The target is the carboxypeptidase-like regulatory domain-containing protein from Paraburkholderia.

Target sequence: MNKYPLVLEFVGRTDAGNDYLADVPVTISDSHGKDLLSTKSDGPFMLVSLPHGRYVVTATYNGNTRHREVNITGTMHAHEIFAWPM

Starting antibody, heavy-chain and light-chain variable domains, each numbered sequentially from its first residue: VH: QVQLQQSGPGLVKPSQTLSLTCGISGDSASLSGYRWNWLRQSPSRGLEWLGRTFVFRRVYNDYAVSMKSRITINPDTSRNQFSLQLNSVTPEDTAVYYCARFISVVTIFGTIVDYVWGRGTLVTVSS VL: QSVLTQPPSASGTPGQRVTISCSGSSSNIGRSKVNWYQQVPGKPPKLLIYYNNNRPSGVSDRFSGSKSGTSASLAISGLQSEDEADYYCEALDGSLRSPVFGGGTKLTVL

Predicted starting complex, target first:
């Protein structure tokens, strides 16, 4: 297991603050566009272990798709927050 | 491989503050980047989650709604430990207290887990 | 009262199959994954099943889990005397941030 997994966080932004989300479909692709995994979150946080390299994380909530480019170095956790207006 | 070592007094008087510390040692024992939990267990209430700290660039704490007014969890990355403070205790707070690290990690080969519990500390709240 | 409902006890004889139920709601089990823990007296709980139906390394394939709707079930096949323990289910509450547990089931091997 990678010592510093990628941390993904899923929130809905409201006038009263952030609501945490679940059952968010997530796809992770390598730098060449190859899909490496597809899953759904089971809560507002998802830890992902990936080899060193560059990846694109794609998450969709209520038909709205967002992308994050991440660089996995193994020296610190990458943290990506996916936020959708609610 | 990760070991959790709990410390703190086993007897606390009513209305005082219960304080426990969980030290983290072993391989892959970094406090940062993982969720660190406090739980307790008593015959009358069973197993209860109290709260969690997650340290990543900043501190994210979550507390059980029932405990939110009385509980504080503090990470200390320099000493590689995290603490529990529960204010204004009553005899109903008598329980075995556990610290724990709960990891679920998604990989290209599926999800793997690593759940580690401390041995537990009986804390009695009595005069 | 526990948020998740388990029978307080269950029993079986060696070699039999036993199931333990866990009932919740659409806001907890219906939206999250269910874990199961085994607890032998004097020790902390041990993760037995995670993510509804997965076994951690070192857990016998005699243990299996399932989830349907707002309920979950733990099955123990080929019952053995060392299976005598307390069993707890766990899911996330409606906020999806807080674990909630069943009240536990004491399994007796007759």
């Amino acid at each position: 297991m990678n010592k510093y997994p990628l941390v993904l966080e899923f929130v809905g932004r409201t006038d009263a603050g952030n609501d945490y989300l679940a059952d968010v479909p997530v796809t992770i692709s390598d730098s060449h566009g190859k899909d490496l995994l597809s899953t759904k979150s089971d809560g507002p946080f998802m830890l992902v272990s990936l080899p060193h390299g560059r990846y694109v994380v794609t998450a969709t909530y209520n038909g709205n798709t967002r992308h994050r480019e991440v660089n996995i170095t193994g020296t610190m956790h990458a943290h990506e927050i996916f936020a959708w207006p609610m | 491989q990760v070991q959790l070592q709990q410390s703190g007094p086993g007897l606390v008087k009513p209305s005082q503050t219960l304080s426990l510390t969980c030290g983290i040692s072993g391989d892959s024992a970094s406090l940062s980047g993982y969720r660190w939990n406090w739980l307790r267990q008593s015959p009358s209430r069973g197993l209860e989650w109290l709260g969690r700290t997650f340290v990543f660039r900043r501190v994210y704490n979550d507390y059980a709604v029932s405990m939110k007014s009385r509980i504080t969890i503090n990470p200390d990355t320099s000493r590689n430990q995290f603490s529990l403070q529960l204010n204004s205790v009553t005899p109903e707070d008598t329980a075995v207290y556990y610290c724990a690290r709960f990891i679920s990690v998604v990989t290209i080969f599926g999800t793997i887990v690593d759940y580690v519990w401390g041995r537990g500390t009986l804390v009695t709240v009595s005069s | 009262q526990s948020v998740l409902t388990q029978p307080p006890s269950a029993s079986g004889t060696p070699g039999q199959r036993v199931t333990i139920s866990c009932s919740g709601s659409s806001s907890n089990i219906g939206r999250s994954k269910v874990n199961w823990y085994q607890q032998v007296p004097g020790k902390p709980p041990k993760l037995l099943i995670y993510y509804n139906n997965n076994r951690p390394s070192g857990v016998s394939d005699r243990f299996s889990g399932s989830k349907s709707g707002t309920s979950a079930s733990l099955a123990i096949s080929g019952l053995q005397s060392e299976d005598e323990a307390d069993y707890y289910c766990e899911a996330l509450d409606g906020s999806l941030r807080s674990p909630v547990f069943g009240g536990g089931t004491k399994l007796t091997v007759l």

The structures here are computed, and the binding changes are what a model predicts, not what anyone has measured.

The starting antibody is the current lead. In its third heavy-chain loop, CDR-H3, what happens if V106G strips Val106 of its side chain? A large predicted loss follows, and the lead stays as it is. Heavy-chain Val106 sits against the target's Leu37, Met46 and Val48, while its backbone hydrogen-bonds with the backbone of target Leu47 and Ser49. Gly106 is no longer placed with any confidence. Glycine is flexible and has no side chain to bury, which probably undermines this stretch of the loop.

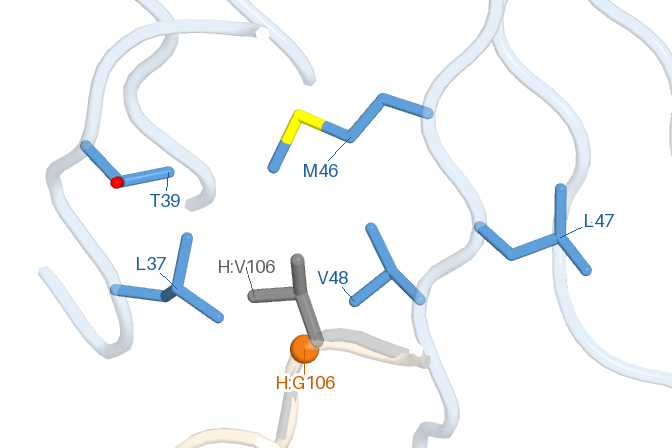
Close-up of heavy-chain V106G with target Leu37, Thr39, Met46, Leu47 and Val48; the old side chain is gray, the new one orange and the target's residues blue. Only one of the repeated predictions is pictured each time, with dashes for its possible hydrogen bonds; the text follows the consensus of the predictions, so the two can differ.

What does S32G do in the first light-chain loop, CDR-L1, where a small polar residue gives way to glycine? It is predicted to be helpful, so this variant becomes the current lead. Light-chain Ser32 only grazes the target's Asp42, and Gly32 has no lasting contact at all. The visible changes lie in the heavy chain: Arg57 now hydrogen-bonds to target His79 and rests against it, while Phe54 leaves target Val7. How a light-chain substitution brings this about is not clear from the contacts.

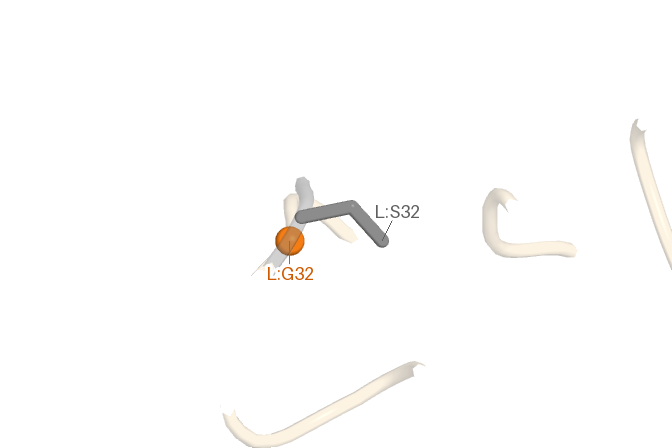
Close-up of light-chain S32G, with the old binder laid onto the new pose and no target residue close enough to be drawn.

Back in CDR-H3, can Ile103 be trimmed to alanine by the substitution I103A? There is a predicted loss, and the current lead is kept. Heavy-chain Ile103 lies against the target's Met1, which Ala103 merely brushes. Heavy-chain Ile112 lets go of Met1 too, although Tyr34 gains contact with target Pro5 and Leu47. The likely reason is size: alanine offers Met1 less hydrophobic surface.

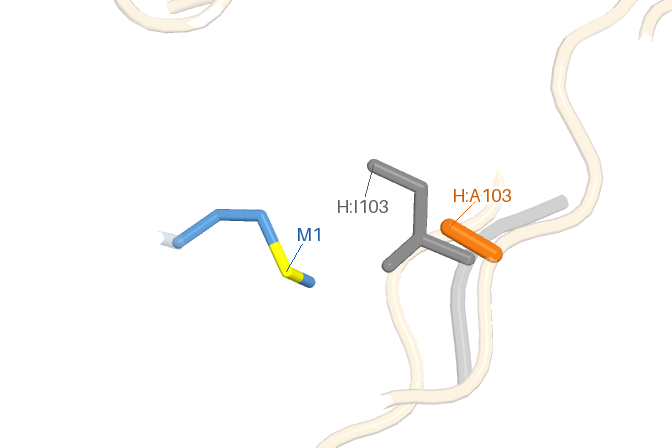
Close-up of heavy-chain I103A with target Met1.

Suppose V105D puts a negative charge in CDR-H3 where the current lead has a small hydrophobic residue. How does the variant fare? It suffers a large predicted loss and is dropped. Heavy-chain Val105 nestles among the target's Met1, Leu47, Val48 and Ser49. Asp105 instead sits against target Tyr4 and hydrogen-bonds to Ser49. Heavy-chain Ile112 also loses Met1, while light-chain Leu96 gains target Asp23. A charged group is probably a poor substitute for valine beside so many hydrophobic side chains.

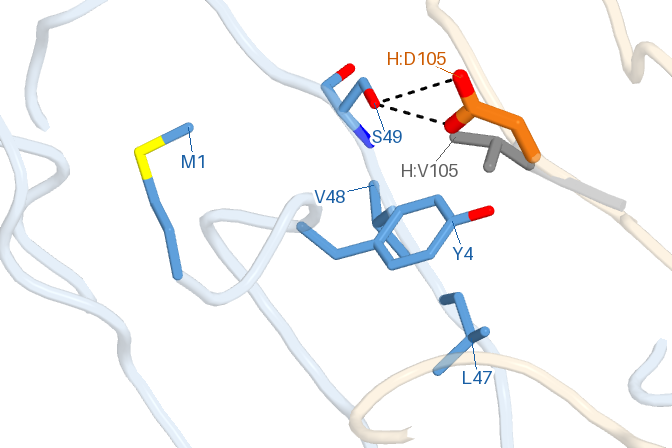
Close-up of heavy-chain V105D with target Met1, Tyr4, Leu47, Val48 and Ser49.

Does it matter if I108V shortens another hydrophobic side chain in CDR-H3? Hardly: the substitution is predicted to be harmless, and the current lead stands. Both heavy-chain Ile108 and its replacement, Val108, only skim the target's Leu36, Leu37 and Leu50. Light-chain Leu96 picks up target Asp23, with no predicted benefit. So light a contact probably has little to lose from a slightly smaller side chain.

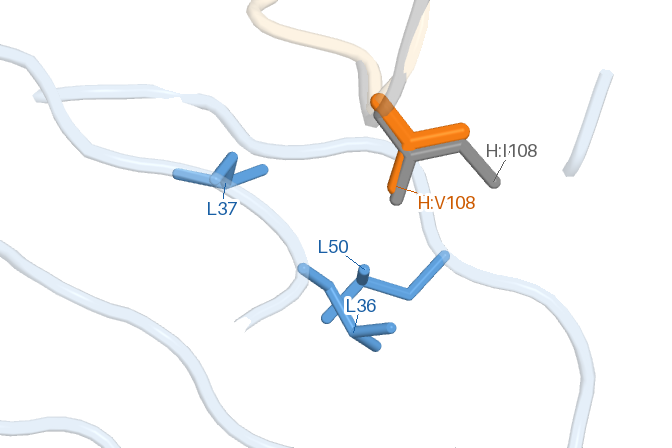
Close-up of heavy-chain I108V with target Leu36, Leu37 and Leu50.

Position 106 of the heavy chain comes up again, this time with V106L. Is a larger aliphatic side chain acceptable? The model says no, with a predicted loss, and Val106 remains in the current lead. Yet Leu106 keeps every contact that Val106 has in this lead: the target's Leu37, Thr39 and Met46 beside the side chain, and the backbone hydrogen bonds with Leu47 and Ser49. The differences are elsewhere in the heavy chain, where Arg57 loses its hydrogen bond to target His79 and Ile112 its contact with Met1. Whether these cause the loss is uncertain.

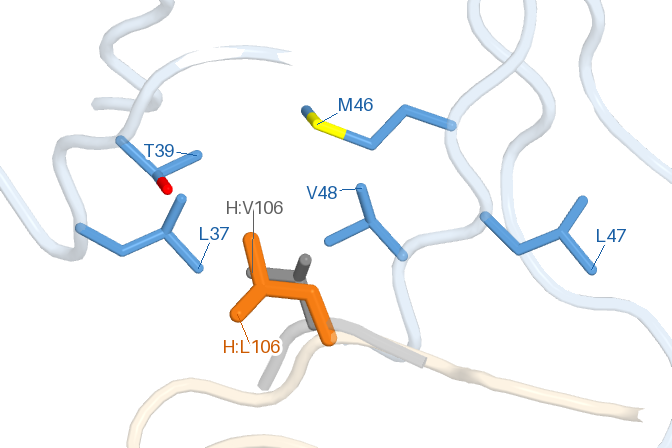
Close-up of heavy-chain V106L with target Leu37, Thr39, Met46, Leu47 and Val48.

In the second heavy-chain loop, CDR-H2, F54Y adds just a hydroxyl group to an aromatic ring. What is the effect? A predicted loss, so Phe54 stays. Heavy-chain Phe54 rests on the target's Phe45, whereas Tyr54 turns to His79, touching it and hydrogen-bonding to it. Nearby heavy-chain contacts reshuffle: Arg57 loses its hydrogen bond to His79, Arg35 swaps a hydrogen bond to the backbone of Phe45 for packing against that residue, Phe56 leaves Val7, Ser32 bonds to His77 through its backbone, and Tyr34 reaches Pro5. Perhaps the new polar contact does not repay the lost hydrophobic one.

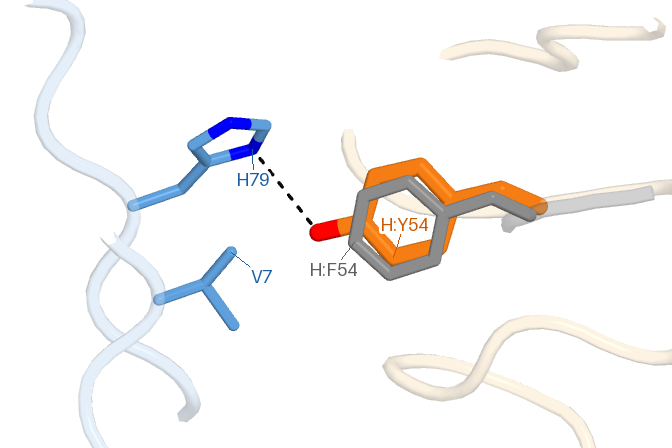
Close-up of heavy-chain F54Y, with the old binder laid onto the new pose, and target Val7 and His79.

What if T107R places a long, positively charged side chain in CDR-H3? No change is predicted, and the current lead is retained. Heavy-chain Thr107 lightly touches the target's Leu37 and Ser49, and so does Arg107. Neighbouring Ile108 gains contact with target Leu50. The arginine probably finds no charged partner here, since none appears among its contacts.

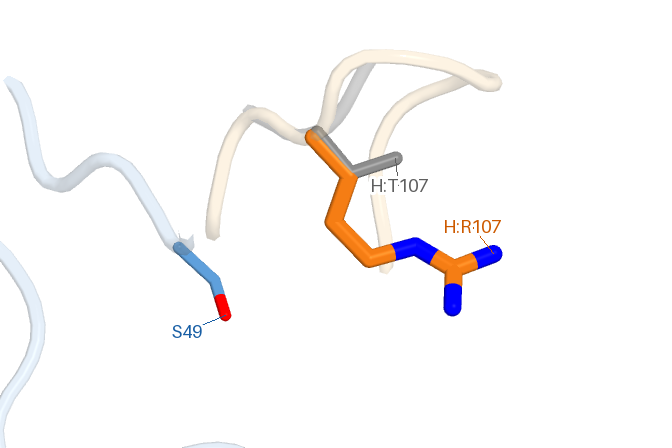
Close-up of heavy-chain T107R with target Ser49.

Over in the second light-chain loop, CDR-L2, can Tyr51 lose its polar hydroxyl through Y51I? It can, as far as the model sees: the variant is predicted to be harmless, though not an improvement, so the current lead is unchanged. Light-chain Tyr51 hydrogen-bonds to the target's Asp42, and Ile51, which cannot form that bond through its side chain, has no stable target contact. The bond seems to contribute little in this setting.

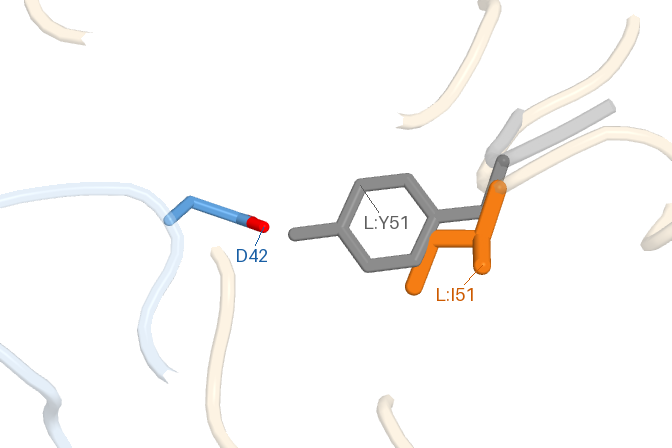
Close-up of light-chain Y51I with target Asp42.

How does heavy-chain position 106 take the largest aromatic side chain, in V106W? The prediction shows no real difference, and the current lead keeps its valine. Trp106 stays against the target's Leu37, Thr39 and Met46 and preserves the backbone hydrogen bonds with Leu47 and Ser49. Its broad hydrophobic surface evidently can be accommodated, so bulk alone is unlikely to explain the loss seen with leucine.

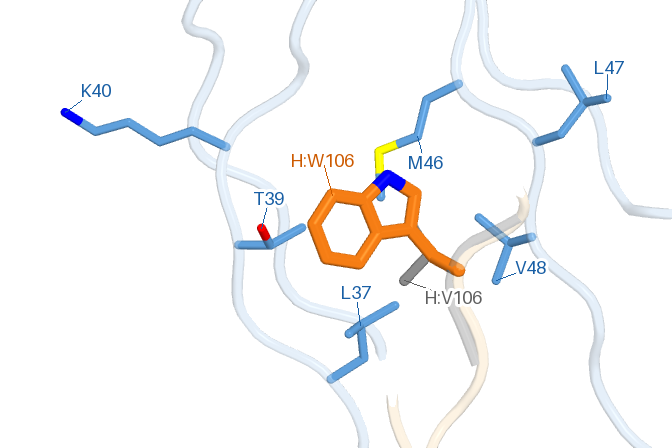
Close-up of heavy-chain V106W with target Leu37, Thr39, Lys40, Met46, Leu47 and Val48.

Next, R31G removes a positive charge from CDR-L1. Does the current lead need it? Apparently not, because the substitution is predicted to be harmless; the lead is not replaced. Light-chain Arg31 only brushes the target's Asp23, and Gly31 has no steady contact. Although opposite charges attract, so slight a contact probably adds little.

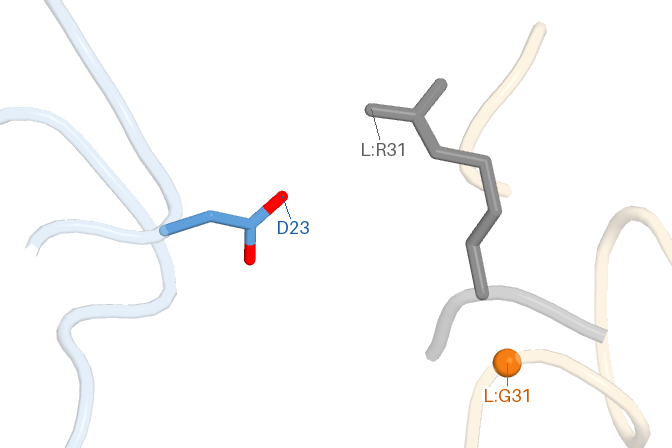
Close-up of light-chain R31G with target Asp23.

If aspartate is tried at heavy-chain position 105, what about a large hydrophobic residue, V105F? This too brings a predicted loss, though not the large one seen with aspartate, and Val105 is kept. Phe105 still meets the target's Met1 and Leu47 and adds Pro5, but gives up Val48 and Ser49. The ring is probably too bulky to settle where valine does.

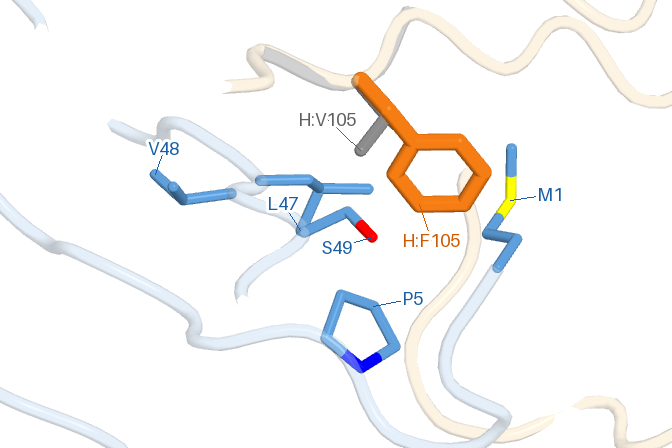
Close-up of heavy-chain V105F with target Met1, Pro5, Leu47, Val48 and Ser49.

At heavy-chain position 54, F54L trades an aromatic ring for a branched aliphatic side chain. Is the ring essential? It seems not: this variant is predicted to be harmless, and the current lead carries on. Leu54 still rests on the target's Phe45. Heavy-chain Arg57 loses its hydrogen bond to His79, while Ser32 and the backbone of Gly33 gain hydrogen bonds to His77. Keeping a hydrophobic side chain against Phe45 may be what matters, which would also fit the loss with tyrosine.

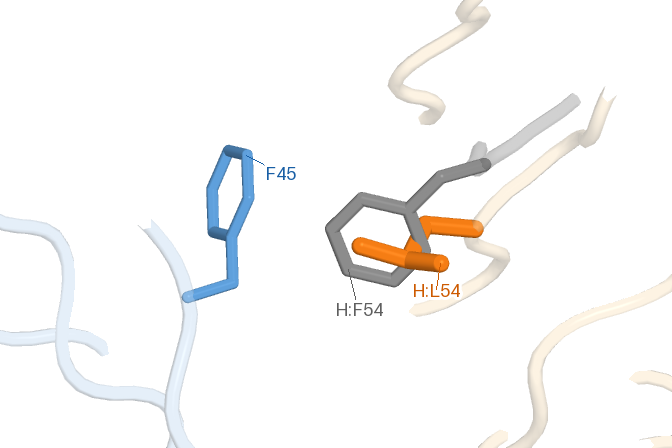
Close-up of heavy-chain F54L with target Phe45.

Also in CDR-H2, what follows when R58F replaces a charged side chain with an aromatic one? Predicted binding holds level, and the current lead remains. Heavy-chain Arg58 hydrogen-bonds to the target's Tyr20, a contact that Phe58 does not replace. Light-chain Arg97 comes to rest on target Pro44. The lost hydrogen bond was probably worth little to the computed interface.

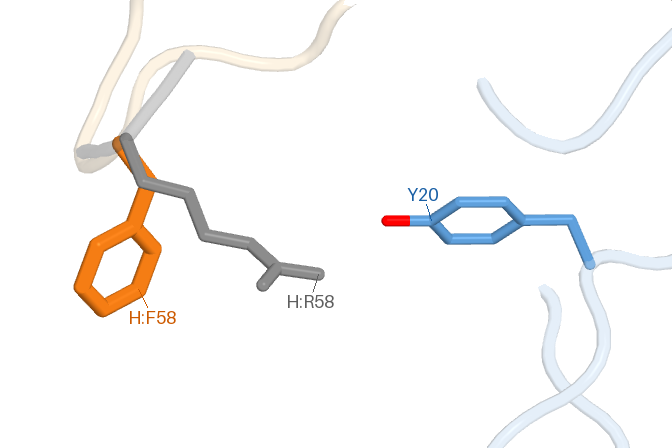
Close-up of heavy-chain R58F with target Tyr20.

Light-chain Arg31 can also have its charge reversed, by R31E. Does that disturb the current lead? No shift is predicted, so the lead is left alone. Where Arg31 grazes the target's Asp23, Glu31 keeps no lasting contact. Like charges repel, but Glu31 is probably not held close enough to Asp23 for that to count.

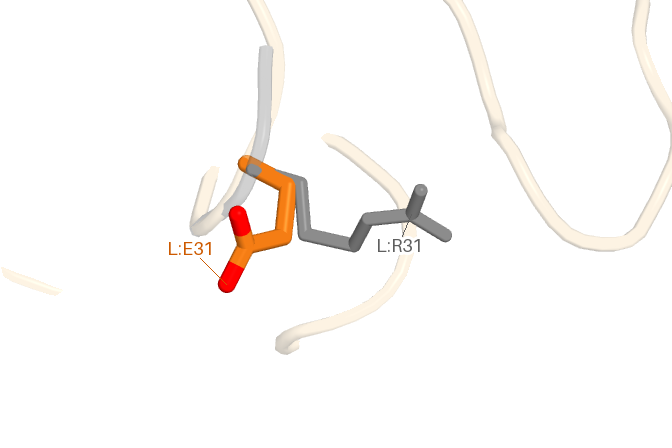
Close-up of light-chain R31E, with the old binder laid onto the new pose and no target residue close enough to be drawn.

In the first heavy-chain loop, CDR-H1, what does G33L achieve by giving a bare position a hydrophobic side chain? A predicted gain, and the variant becomes the current lead. Heavy-chain Gly33 lightly touches the target's Leu47 and His77; Leu33 sits firmly against His77. Light-chain Leu96 also gains Asp23, a contact that came with no benefit in I108V. The added hydrophobic surface is the likelier source of the improvement.

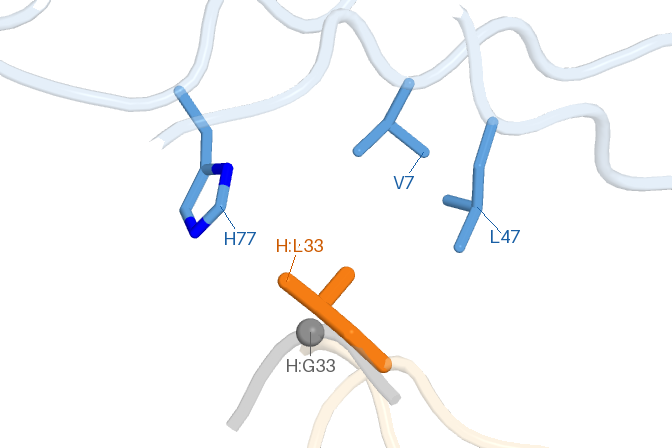
Close-up of heavy-chain G33L with target Val7, Leu47 and His77.

Still in CDR-H1, can the new lead spare a charged residue that faces the target, through R35T? Yes, with another predicted gain, and Thr35 enters the current lead. This happens even though heavy-chain Arg35 forms a salt bridge with the target's Asp42 and a hydrogen bond to the backbone of Phe45, whereas Thr35 has no steady contact. Meanwhile Leu33 adds target Leu47 to its contacts. The smaller threonine may leave Leu33 more room, but the contacts do not settle the matter.

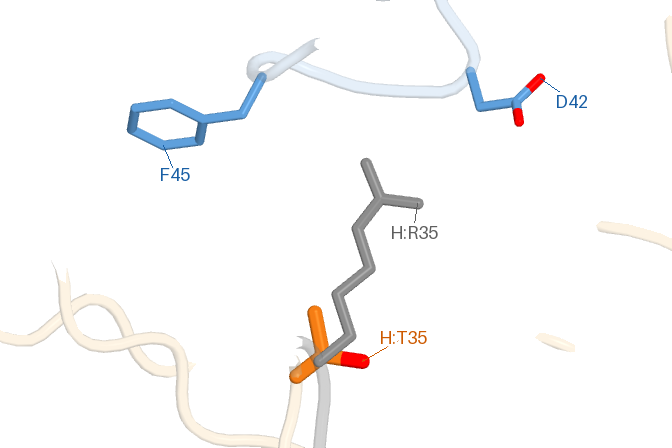
Close-up of heavy-chain R35T with target Asp42 and Phe45.

The overall best design is therefore the lead carrying light-chain S32G and heavy-chain G33L and R35T, with a large predicted gain over the starting antibody.

Final antibody, heavy-chain and light-chain variable domains: VH: QVQLQQSGPGLVKPSQTLSLTCGISGDSASLSLYTWNWLRQSPSRGLEWLGRTFVFRRVYNDYAVSMKSRITINPDTSRNQFSLQLNSVTPEDTAVYYCARFISVVTIFGTIVDYVWGRGTLVTVSS VL: QSVLTQPPSASGTPGQRVTISCSGSSSNIGRGKVNWYQQVPGKPPKLLIYYNNNRPSGVSDRFSGSKSGTSASLAISGLQSEDEADYYCEALDGSLRSPVFGGGTKLTVL

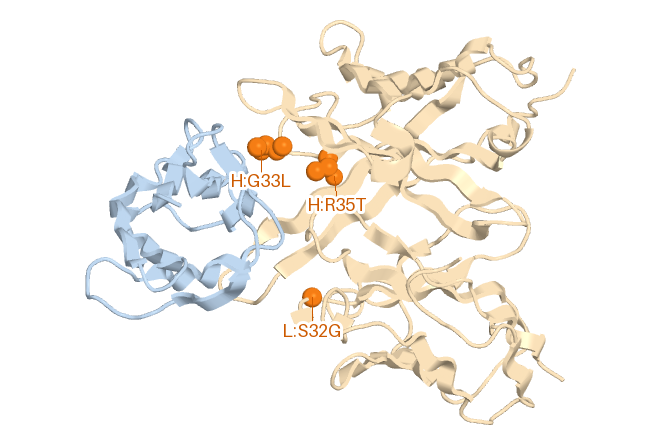
The whole final complex, with the target pale blue, the binder pale orange and the side chains that differ from the start shown as orange spheres.

What does this target want from a binder? The predictions favor a hydrophobic heavy-chain surface set against its strands. At position 106, backbone hydrogen bonds with target Leu47 and Ser49 accompany a side chain that should not be glycine; valine and tryptophan score alike, while leucine is unexpectedly worse. Position 105 favors compact valine over charged aspartate or bulky phenylalanine. Position 103 favors isoleucine over alanine, near Met1 in the lead tested and Leu47 in the final model. Position 54 favors phenylalanine or leucine against Phe45, not tyrosine.

In CDR-H1, leucine at 33 is favored over glycine, and threonine at 35 over arginine, the latter tested only with Leu33 present. Glycine at light-chain 32 is also favored, for reasons the contacts leave open.

Polar contacts need more caution. Target Asp23 and Asp42 invite positive charge, and in the final model light-chain Arg31 and Lys33 form salt bridges with them. Yet changes at Arg31 were harmless in an earlier lead, as was losing Tyr51's hydrogen bond to Asp42, and replacing heavy-chain Arg35 helped despite its salt bridge. The predictions therefore favor securing the hydrophobic contacts first, avoiding charge or excess bulk at position 105, and not assuming that every hydrogen bond or salt bridge earns its place.